# Tuning a nanobody against a YaeQ family protein

The target was a YaeQ family protein from *Pseudoalteromonas*.

Target sequence: MADLFVFKVRMNIADLFHHAHHQEVFTAALQKAETLEHFVLKLIGFCGLSYLDNVHWLGVREKNQPDVWLENALGQIDVALYVGEPSLSELQKYRKHANKVVCLVADADAWYKDLAPHLIAMQDIRIFSLSADFVSQLAGALSRSLHWDVVIDNGVISVSDKADYYQSEIIKLH

Starting nanobody, numbered sequentially rather than by an antibody scheme: EVQLVESGGGLVQAGGSLRLSCVASGIDLRLHLLAWYRQPPGNERDWVATIIGTSTDYADSVKGRFTVSRDNAKNTLYLQMNSLEPEDTATYYCWDHAHEIWGQGTLVTVSS

Predicted structure:
């Protein structure tokens, strides 16, 4: 019986910027009302932080909780990663609970253009954008048993599954 | 507005077959987790089948007899039901995970 849709995930991650190569094997549930694009971006956000120990992400989603986060030795949230396009009001809330806030978006030029004037003084926020086509292609190709070979190199993320190869620039907007 | 509309239910003899359809508007079914549920008379809704991307999954009670599929060009989800048994009698609903919406349901009655 499947009360919650669960992915069996295996990822081989080569993060060449951080000189890390490791394998991650886990199960991940699709959260209530979560889109497949959000889930893909969450996996990618995890890949980007997984070279570090103490990365958290596989829990029941609570209001304002980050999709992926890193705790420091004192148990404080050092980095909080959110998938999506938060409002300025939401960003102000997120900043109160983490030392650094990362937003991971797909093709969000209009959202960022409206937001950018308000972010000039906010050095604790970083925004990364991926190609919407890349995210949609991965979302449409998801299967219950997921096997990704992931390479992060020179501002590009590449994902290979059993059948195909997908690639996107990682654009730093802020 | 996102909308799901089921059809294809009816009265069928035990051992027979029926194909249900669920036509969607306002969403691209290709990019969504979709499911069939059924509600037997006087009981709770039970999960029947799920389709996501290239994966399908089925309740043990229907495995091998039911097949879920979709036609992306028609934005339609299907449930092919074979070797029907009286205990398959239920109102069948399609469901979209991302919007948490149900269709109106279509009644299937399997007579012995």
């Amino acid at each position: 019986m499947a009360d919650l849709f669960v992915f069996k995930v295996r990822m081989n991650i080569a993060d060449l910027f951080h000189h890390a190569h490791h394998q991650e094997v886990f199960t991940a549930a699709l959260q209530k009302a979560e889109t497949l694009e959000h889930f893909v971006l969450k996996l990618i956000g995890f890949c980007g932080l997984s070279y570090l120990d103490n990365v958290h992400w596989l829990g029941v989603r609570e209001k304002n909780q980050p999709d992926v986060w890193l705790e420091n030795a004192l148990g404080q949230i050092d980095v909080a990663l959110y998938v999506g396009e938060p409002s300025l009001s939401e960003l102000q809330k997120y900043r109160k609970h983490a030392n650094k806030v990362v937003c991971l978006v797909a093709d969000a030029d209009a959202w960022y253009k409206d937001l950018a004037p308000h972010l000039i003084a906010m050095q604790d926020i970083r925004i990364f954008s991926l190609s919407a086509d890349f995210v949609s292609q991965l979302a449409g190709a998801l299967s219950r048993s997921l096997h990704w070979d992931v390479v992060i190199d020179n501002g590009v993320i590449s994902v290979s599954d059993k059948a195909d190869y997908y690639q996107s620039e990682i654009i730093k907007l802020h | 507005e996102v909308q799901l509309v089921e059809s294809g239910g009816g009265l069928v003899q035990a051992g027979g077959s029926l194909r249900l359809s669920c036509v969607a508007s306002g969403i691209d079914l290709r990019l969504h987790l979709l499911a069939w549920y059924r509600q037997p008379p006087g009981n709770e809704r039970d999960w029947v089948a799920t389709i996501i991307g290239t994966s399908t999954d089925y309740a043990d009670s229907v495995k091998g007899r039911f097949t879920v599929s979709r036609d992306n060009a028609k934005n339609t989800l299907y449930l092919q039901m074979n070797s029907l048994e009286p205990e398959d009698t239920a109102t069948y609903y399609c469901w979209d995970h991302a919007h948490e919406i149900w269709g109106q349901g279509t009644l299937v009655t399997v007579s012995s």

Every structure and effect described here was computed by a prediction model, not measured.

## CDR1 and CDR3 beside the target's helices

The binder bearing L31P/A98S was predicted to engage the target less tightly than the starting sequence. Binder L31, in CDR1, had only grazed the target's helical residues L36, E37, S136 and G140, while binder A98, in CDR3, had rested against target T35. The variant could not be placed reliably, so its contacts were unknown. Proline restricts the backbone and might have reshaped CDR1, but its effect could not be separated from that of the serine.

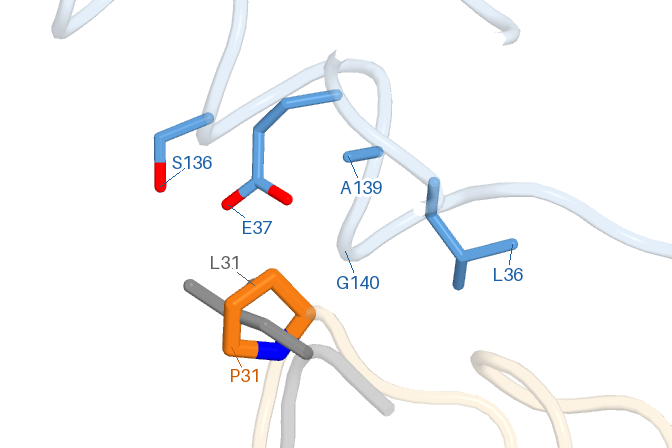
L31P near target L36, E37, S136 and G140, with the old side chain in gray, the new one in orange and target residues in blue. Here and below, any dashes link polar atoms that lie close in one sampled model; a bond that most other predictions lack is treated as absent in the text.

## CDR2 and the loops around it

With T54I, the binder was expected to stick to the target about as well as the parent sequence, and the change was not kept. Binder T54 had made a backbone-to-backbone hydrogen bond with target L142. Isoleucine preserved that bond, which needs no particular side chain, and added packing against target S143 without any clear benefit.

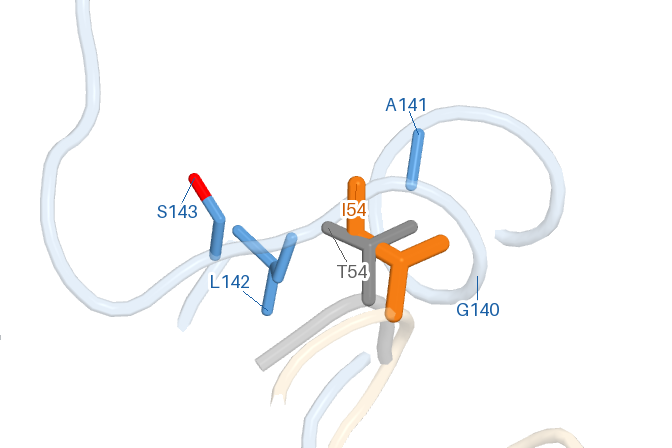
T54I beside target G140, A141, L142 and S143.

When introduced into the binder, T54S/S55R impaired predicted binding. Binder S55 had nestled against target S143 and R144 and hydrogen-bonded to the backbone of R144. No dependable pose emerged for the variant. A long, positive side chain beside the target's own arginine could have caused crowding or repulsion, although T54S might also have contributed.

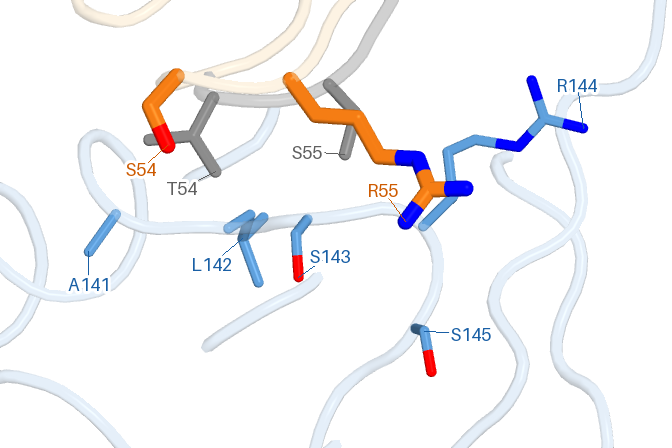
T54S/S55R along the target stretch from A141 to S145.

The modelled interaction of the L31I/G53K/E100D variant lost strength against the parent sequence. Binder L31 had made only glancing contacts, G53 had brushed target G140 and L142, and E100 had lain against target K32 and A33, forming a salt bridge with the lysine. The variant's position on the target was uncertain. Lysine might not have fitted where glycine sat, and the shorter aspartate might have fallen short of target K32, but with all three loops altered the cause stayed open.

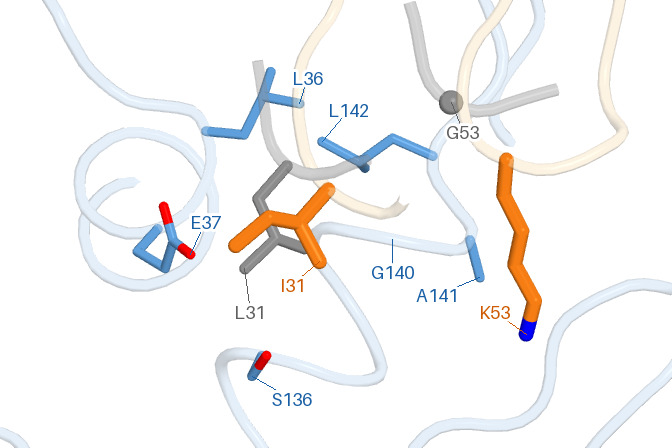
L31I/G53K with target L36, E37, S136, G140 and L142.

Grafting I52V onto the parent sequence greatly improved its predicted grip. Binder I52 had touched a hydrophobic patch formed by target F5, F7 and L36. Valine, one carbon smaller but still branched and nonpolar, kept steady contact only with L36 in this model, while nearby binder T54 gained a further hydrogen bond to the backbone of target L142. The smaller side chain plausibly let CDR2 settle more comfortably against the target. This variant became the parent sequence.

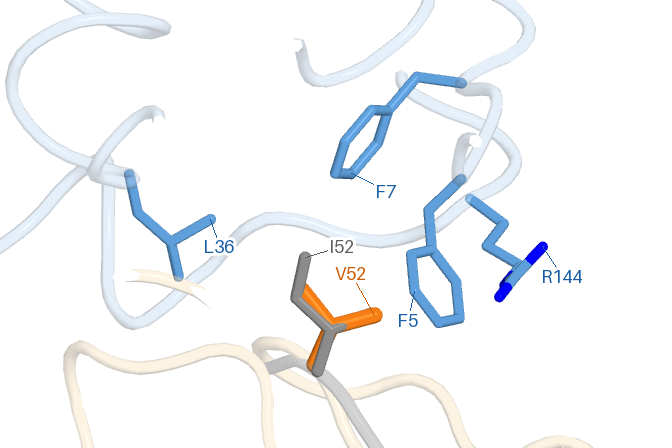
I52V among target F5, F7, L36 and R144.

## The target loops around K32 and L142

The binder bearing T50I/E100K was predicted to engage the target far less tightly than the parent sequence. Binder T50, in CDR2, had leaned on target F5, and binder E100 had paired with target K32. The prediction gave no trustworthy arrangement for the variant. Reversing the charge could have turned attraction into repulsion, and the larger isoleucine could have crowded F5, but neither change was tried alone.

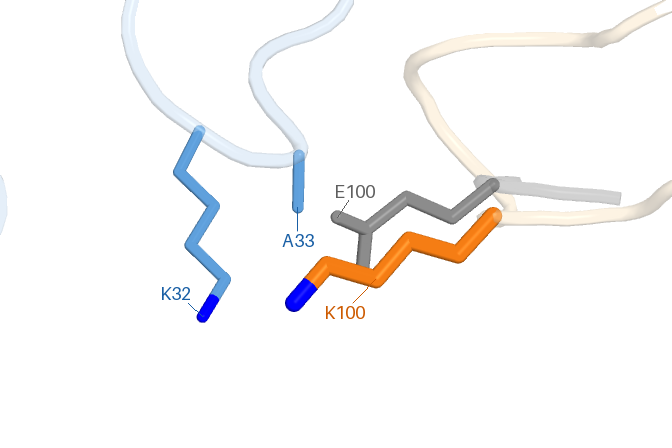
E100K next to target K32 and A33.

With H32V/T54V/H97L, the binder was expected to stick worse than the parent sequence. Binder H97 had fitted against target L30, K32, A33 and E34, hydrogen-bonding to the backbone of Q31 and E34. Leucine, whose side chain cannot form such bonds, retained only the contact with target L30.

Binder V54 kept the backbone-to-backbone bond with target L142 and gained contact with S143, but lost threonine's additional hydrogen bond. Binder position 32 still only skimmed target L36, while binder L31 gained a backbone bond to that residue. Losing the histidine's network seemed the likeliest cause, though it was not isolated.

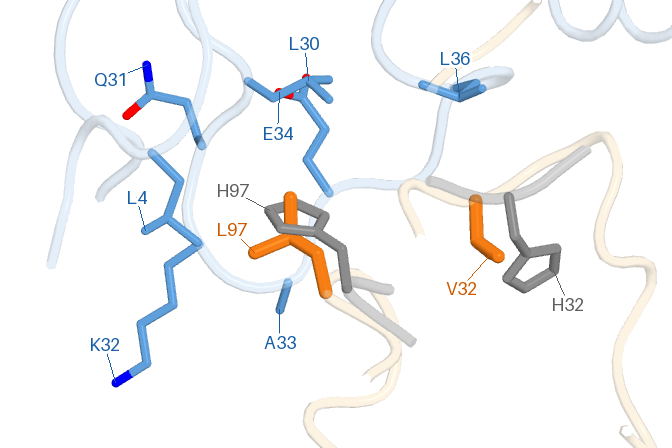
H32V/H97L with target L30 through E34 and L36.

Introducing G53I/S55F/E100Y severely impaired computed binding. Binder G53 had lain lightly against target A139, G140 and L142, binder S55 had bonded to the backbone of target R144, and binder E100 had supplied the salt bridge to target K32. The variant had no reliable pose to inspect. As in the earlier variants that enlarged position 53 or 55, added bulk might have kept CDR2 from approaching the target backbone.

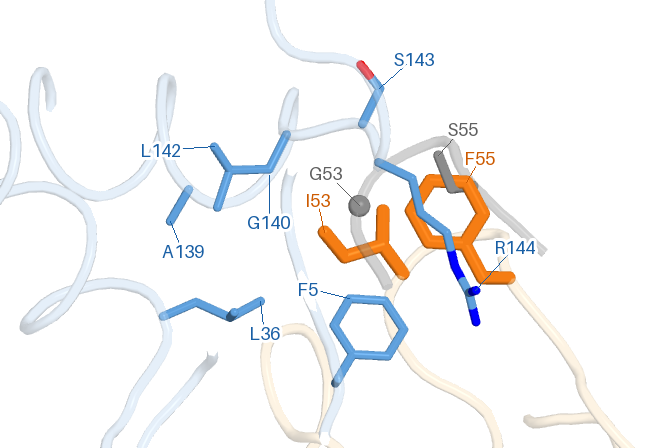
G53I/S55F near target A139, G140, L142, S143 and R144.

The modelled interaction of the T54I/E100Q variant gained strength over the parent sequence, and both changes were carried forward. Binder I54 kept the contact with target A141 and the backbone-to-backbone bond with L142, trading threonine's additional hydrogen bond for packing against S143. Binder Q100 still lay against target K32 and A33 without the salt bridge, so that charge pair was dispensable here. T54I alone had been neutral, but that was before I52V, so the gain could not be assigned to either change.

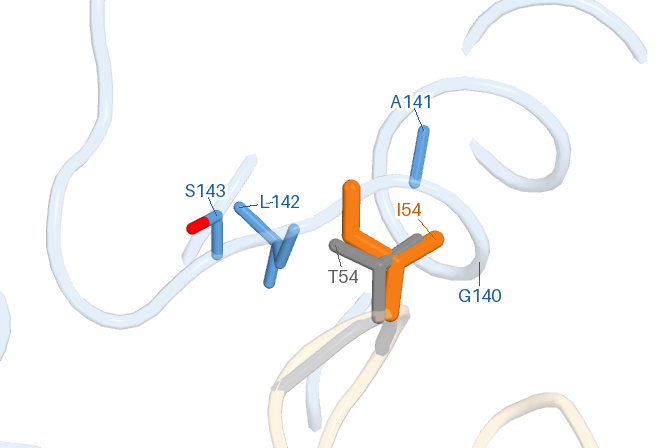
T54I alongside target G140 through S143.

## CDR1 and the CDR2 edge near target R144

Grafting D28T/L31T/H32S onto the parent sequence improved its predicted grip, and all three changes were kept. Binder L31 had by then been resting against target E37 and S136. Threonine hydrogen-bonded to E37 and touched S136 and A139, while the unchanged binder R30 gained hydrogen bonds to the side chain and backbone of target S136.

Binder position 28 made no lasting contact before or after, and position 32 stayed at the fringe of target L36. A small polar residue at 31 plausibly suited this polar surface better than leucine, although the other changes might have helped position the loop.

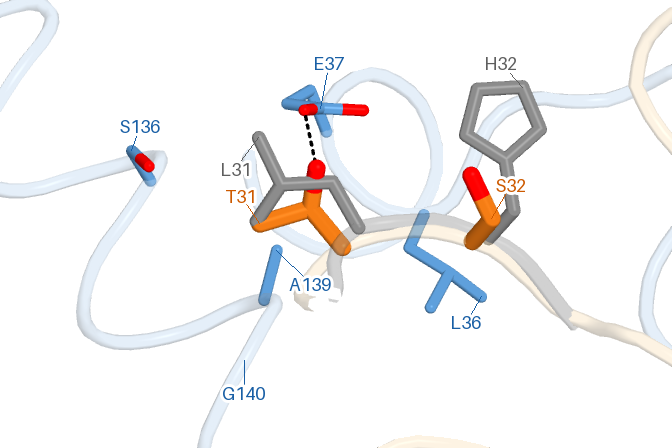
L31T/H32S facing target L36, E37, S136, A139 and G140.

The binder bearing L29V/R30G/D57E was predicted to engage the target less tightly than the parent sequence. Glycine at binder position 30 lost the hydrogen bonds to target S136 and only grazed G140. Binder E57 preserved the salt bridge to target R144 but not aspartate's packing against it, and binder S55 lost its packing against target S143 and R144. Neither residue at binder position 29 had a steady contact, so the visible losses lay around positions 30 and 57.

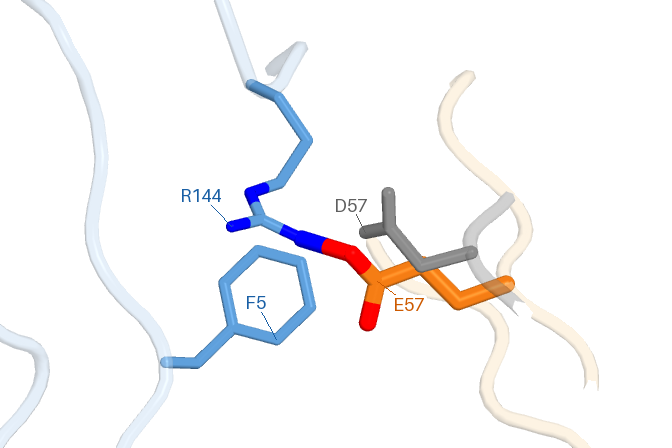
D57E with target F5 and R144.

With L33I alone, the binder was expected to stick far worse than the parent sequence. Binder L33 had sat against target F5 and L30, and isoleucine kept both contacts while also reaching L36. Elsewhere, however, packing disappeared between binder S55 and target S143, binder D57 and target R144, and binder H97 and target L30. Isoleucine branches closer to the backbone than leucine, and that shape might have shifted the seating of both other loops.

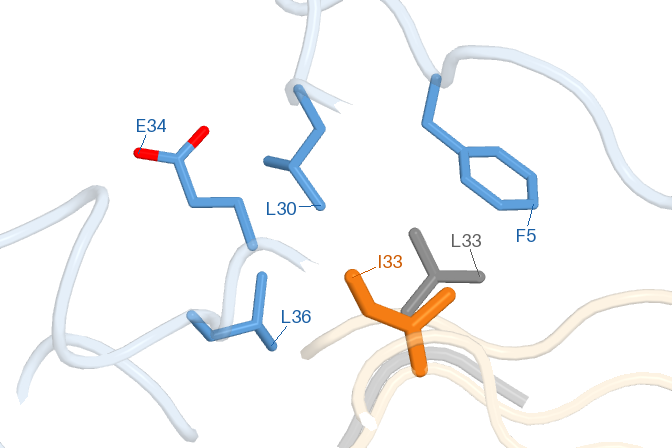
L33I among target F5, L30, E34 and L36.

When introduced into the binder, R30G/D57E sharply impaired predicted binding. The hydrogen bonds from binder R30 to target S136 again gave way to a faint touch on G140. Binder E57 kept both the salt bridge and the packing with target R144, although binder S55 no longer packed against that arginine. With the contacts at position 57 intact, the missing R30 side chain looked the more likely cause.

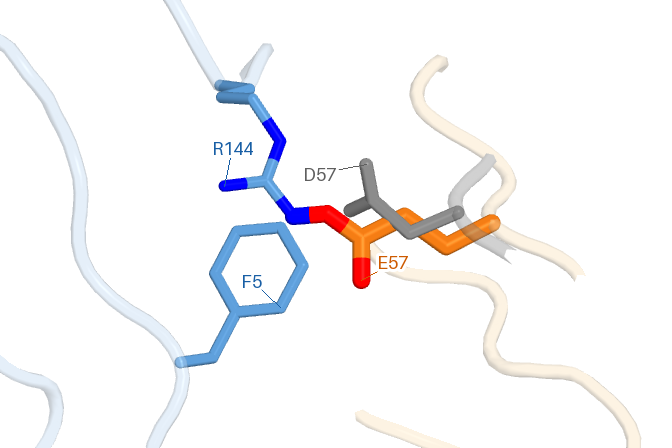
D57E beside target R144 and F5.

The modelled interaction of the R30G/T56L/D57E variant lost strength against the parent sequence. Binder G30 gave up the bonds to target S136 and merely brushed A139 and G140. Binder E57 held only the salt bridge to target R144, and binder S55 lost its packing against S143 and R144. Binder position 56 made no stable contact as either residue, while binder T31 gained packing against target E37. The contacts did not clearly explain why the drop was milder than with R30G/D57E.

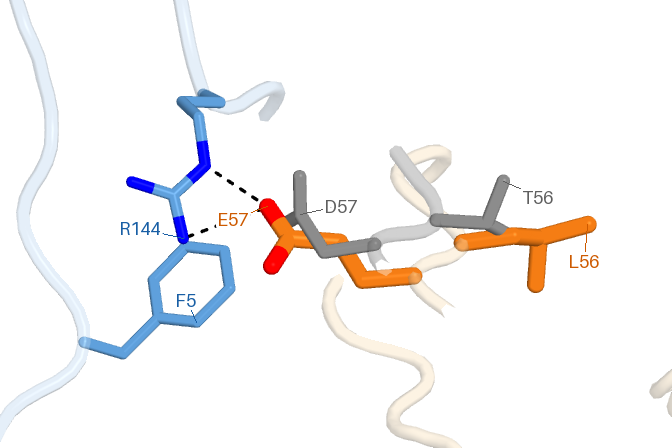
T56L/D57E with target F5 and R144.

Grafting R30G alone onto the parent sequence greatly loosened its predicted grip. The hydrogen bonds to target S136 vanished, leaving a slight touch on G140, and binder T50 lost contact with target F5. Removing this arginine was therefore enough for a large loss, probably through the missing bonds and perhaps through glycine's added flexibility. Every variant containing R30G fared worse than the parent sequence, so those results could not show whether D57E was harmful by itself.

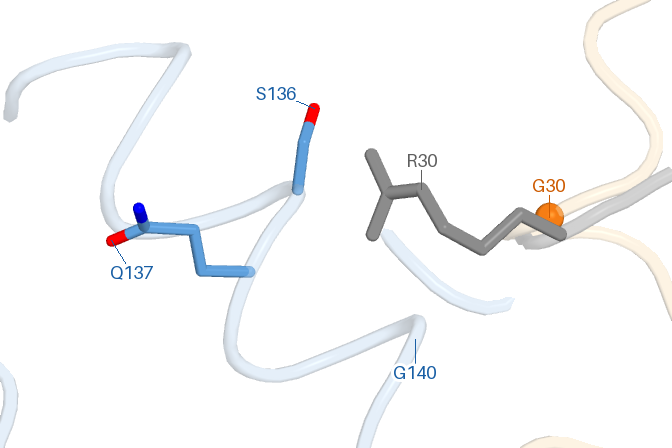
R30G near target S136, Q137 and G140.

## The interface as a whole

The best design carried D28T/L31T/H32S/I52V/T54I/E100Q. It was predicted to bind far better than the starting nanobody, and its interface was modelled with confidence.

Best sequence: EVQLVESGGGLVQAGGSLRLSCVASGITLRTSLLAWYRQPPGNERDWVATIVGISTDYADSVKGRFTVSRDNAKNTLYLQMNSLEPEDTATYYCWDHAHQIWGQGTLVTVSS

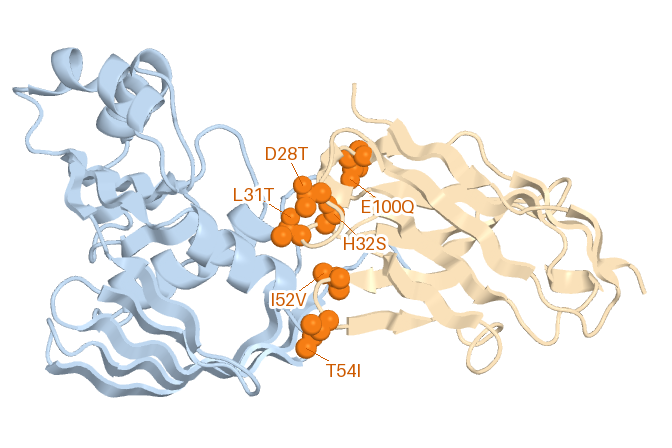
The whole complex, with the target in pale blue, the binder in pale orange and side chains that differ from the start as orange spheres.

The predictions favored a precise fit over the hydrophobic patch of target F5, F7, L30 and L36. In the best design, binder L33 covered F5 and L30, T50 touched F5, and V52 met F7 and L36. Single changes showed how much shape mattered: valine far outperformed isoleucine at 52, as leucine did at 33. Binder framework residues Y37 and W47 also touched target A2 but were never varied.

Around that patch, the predictions favored hydrogen-bonding side chains. The clearest case was binder R30, bonded to target S136. Evidence from combined changes also supported a small polar T31 facing target E37, H97 bonding to the backbone of target Q31, A33 and E34, and a compact S55 at the backbone of target R144. Either acid at binder position 57 formed the salt bridge to R144. Isoleucine at 54, backbone-bonded to target L142, was favored together with neutral glutamine at 100, beside target K32 and A33.

The predictions argued most directly against glycine at binder position 30 and isoleucine at 33 or 52. Less certainly, because these came with other changes, they disfavored bulky residues at 53 and 55, proline at 31, isoleucine at 50, leucine at 97 and lysine at 100. A new local contact was no guarantee of stronger predicted binding, and the favored side chains appeared to be those that let all three loops sit well together.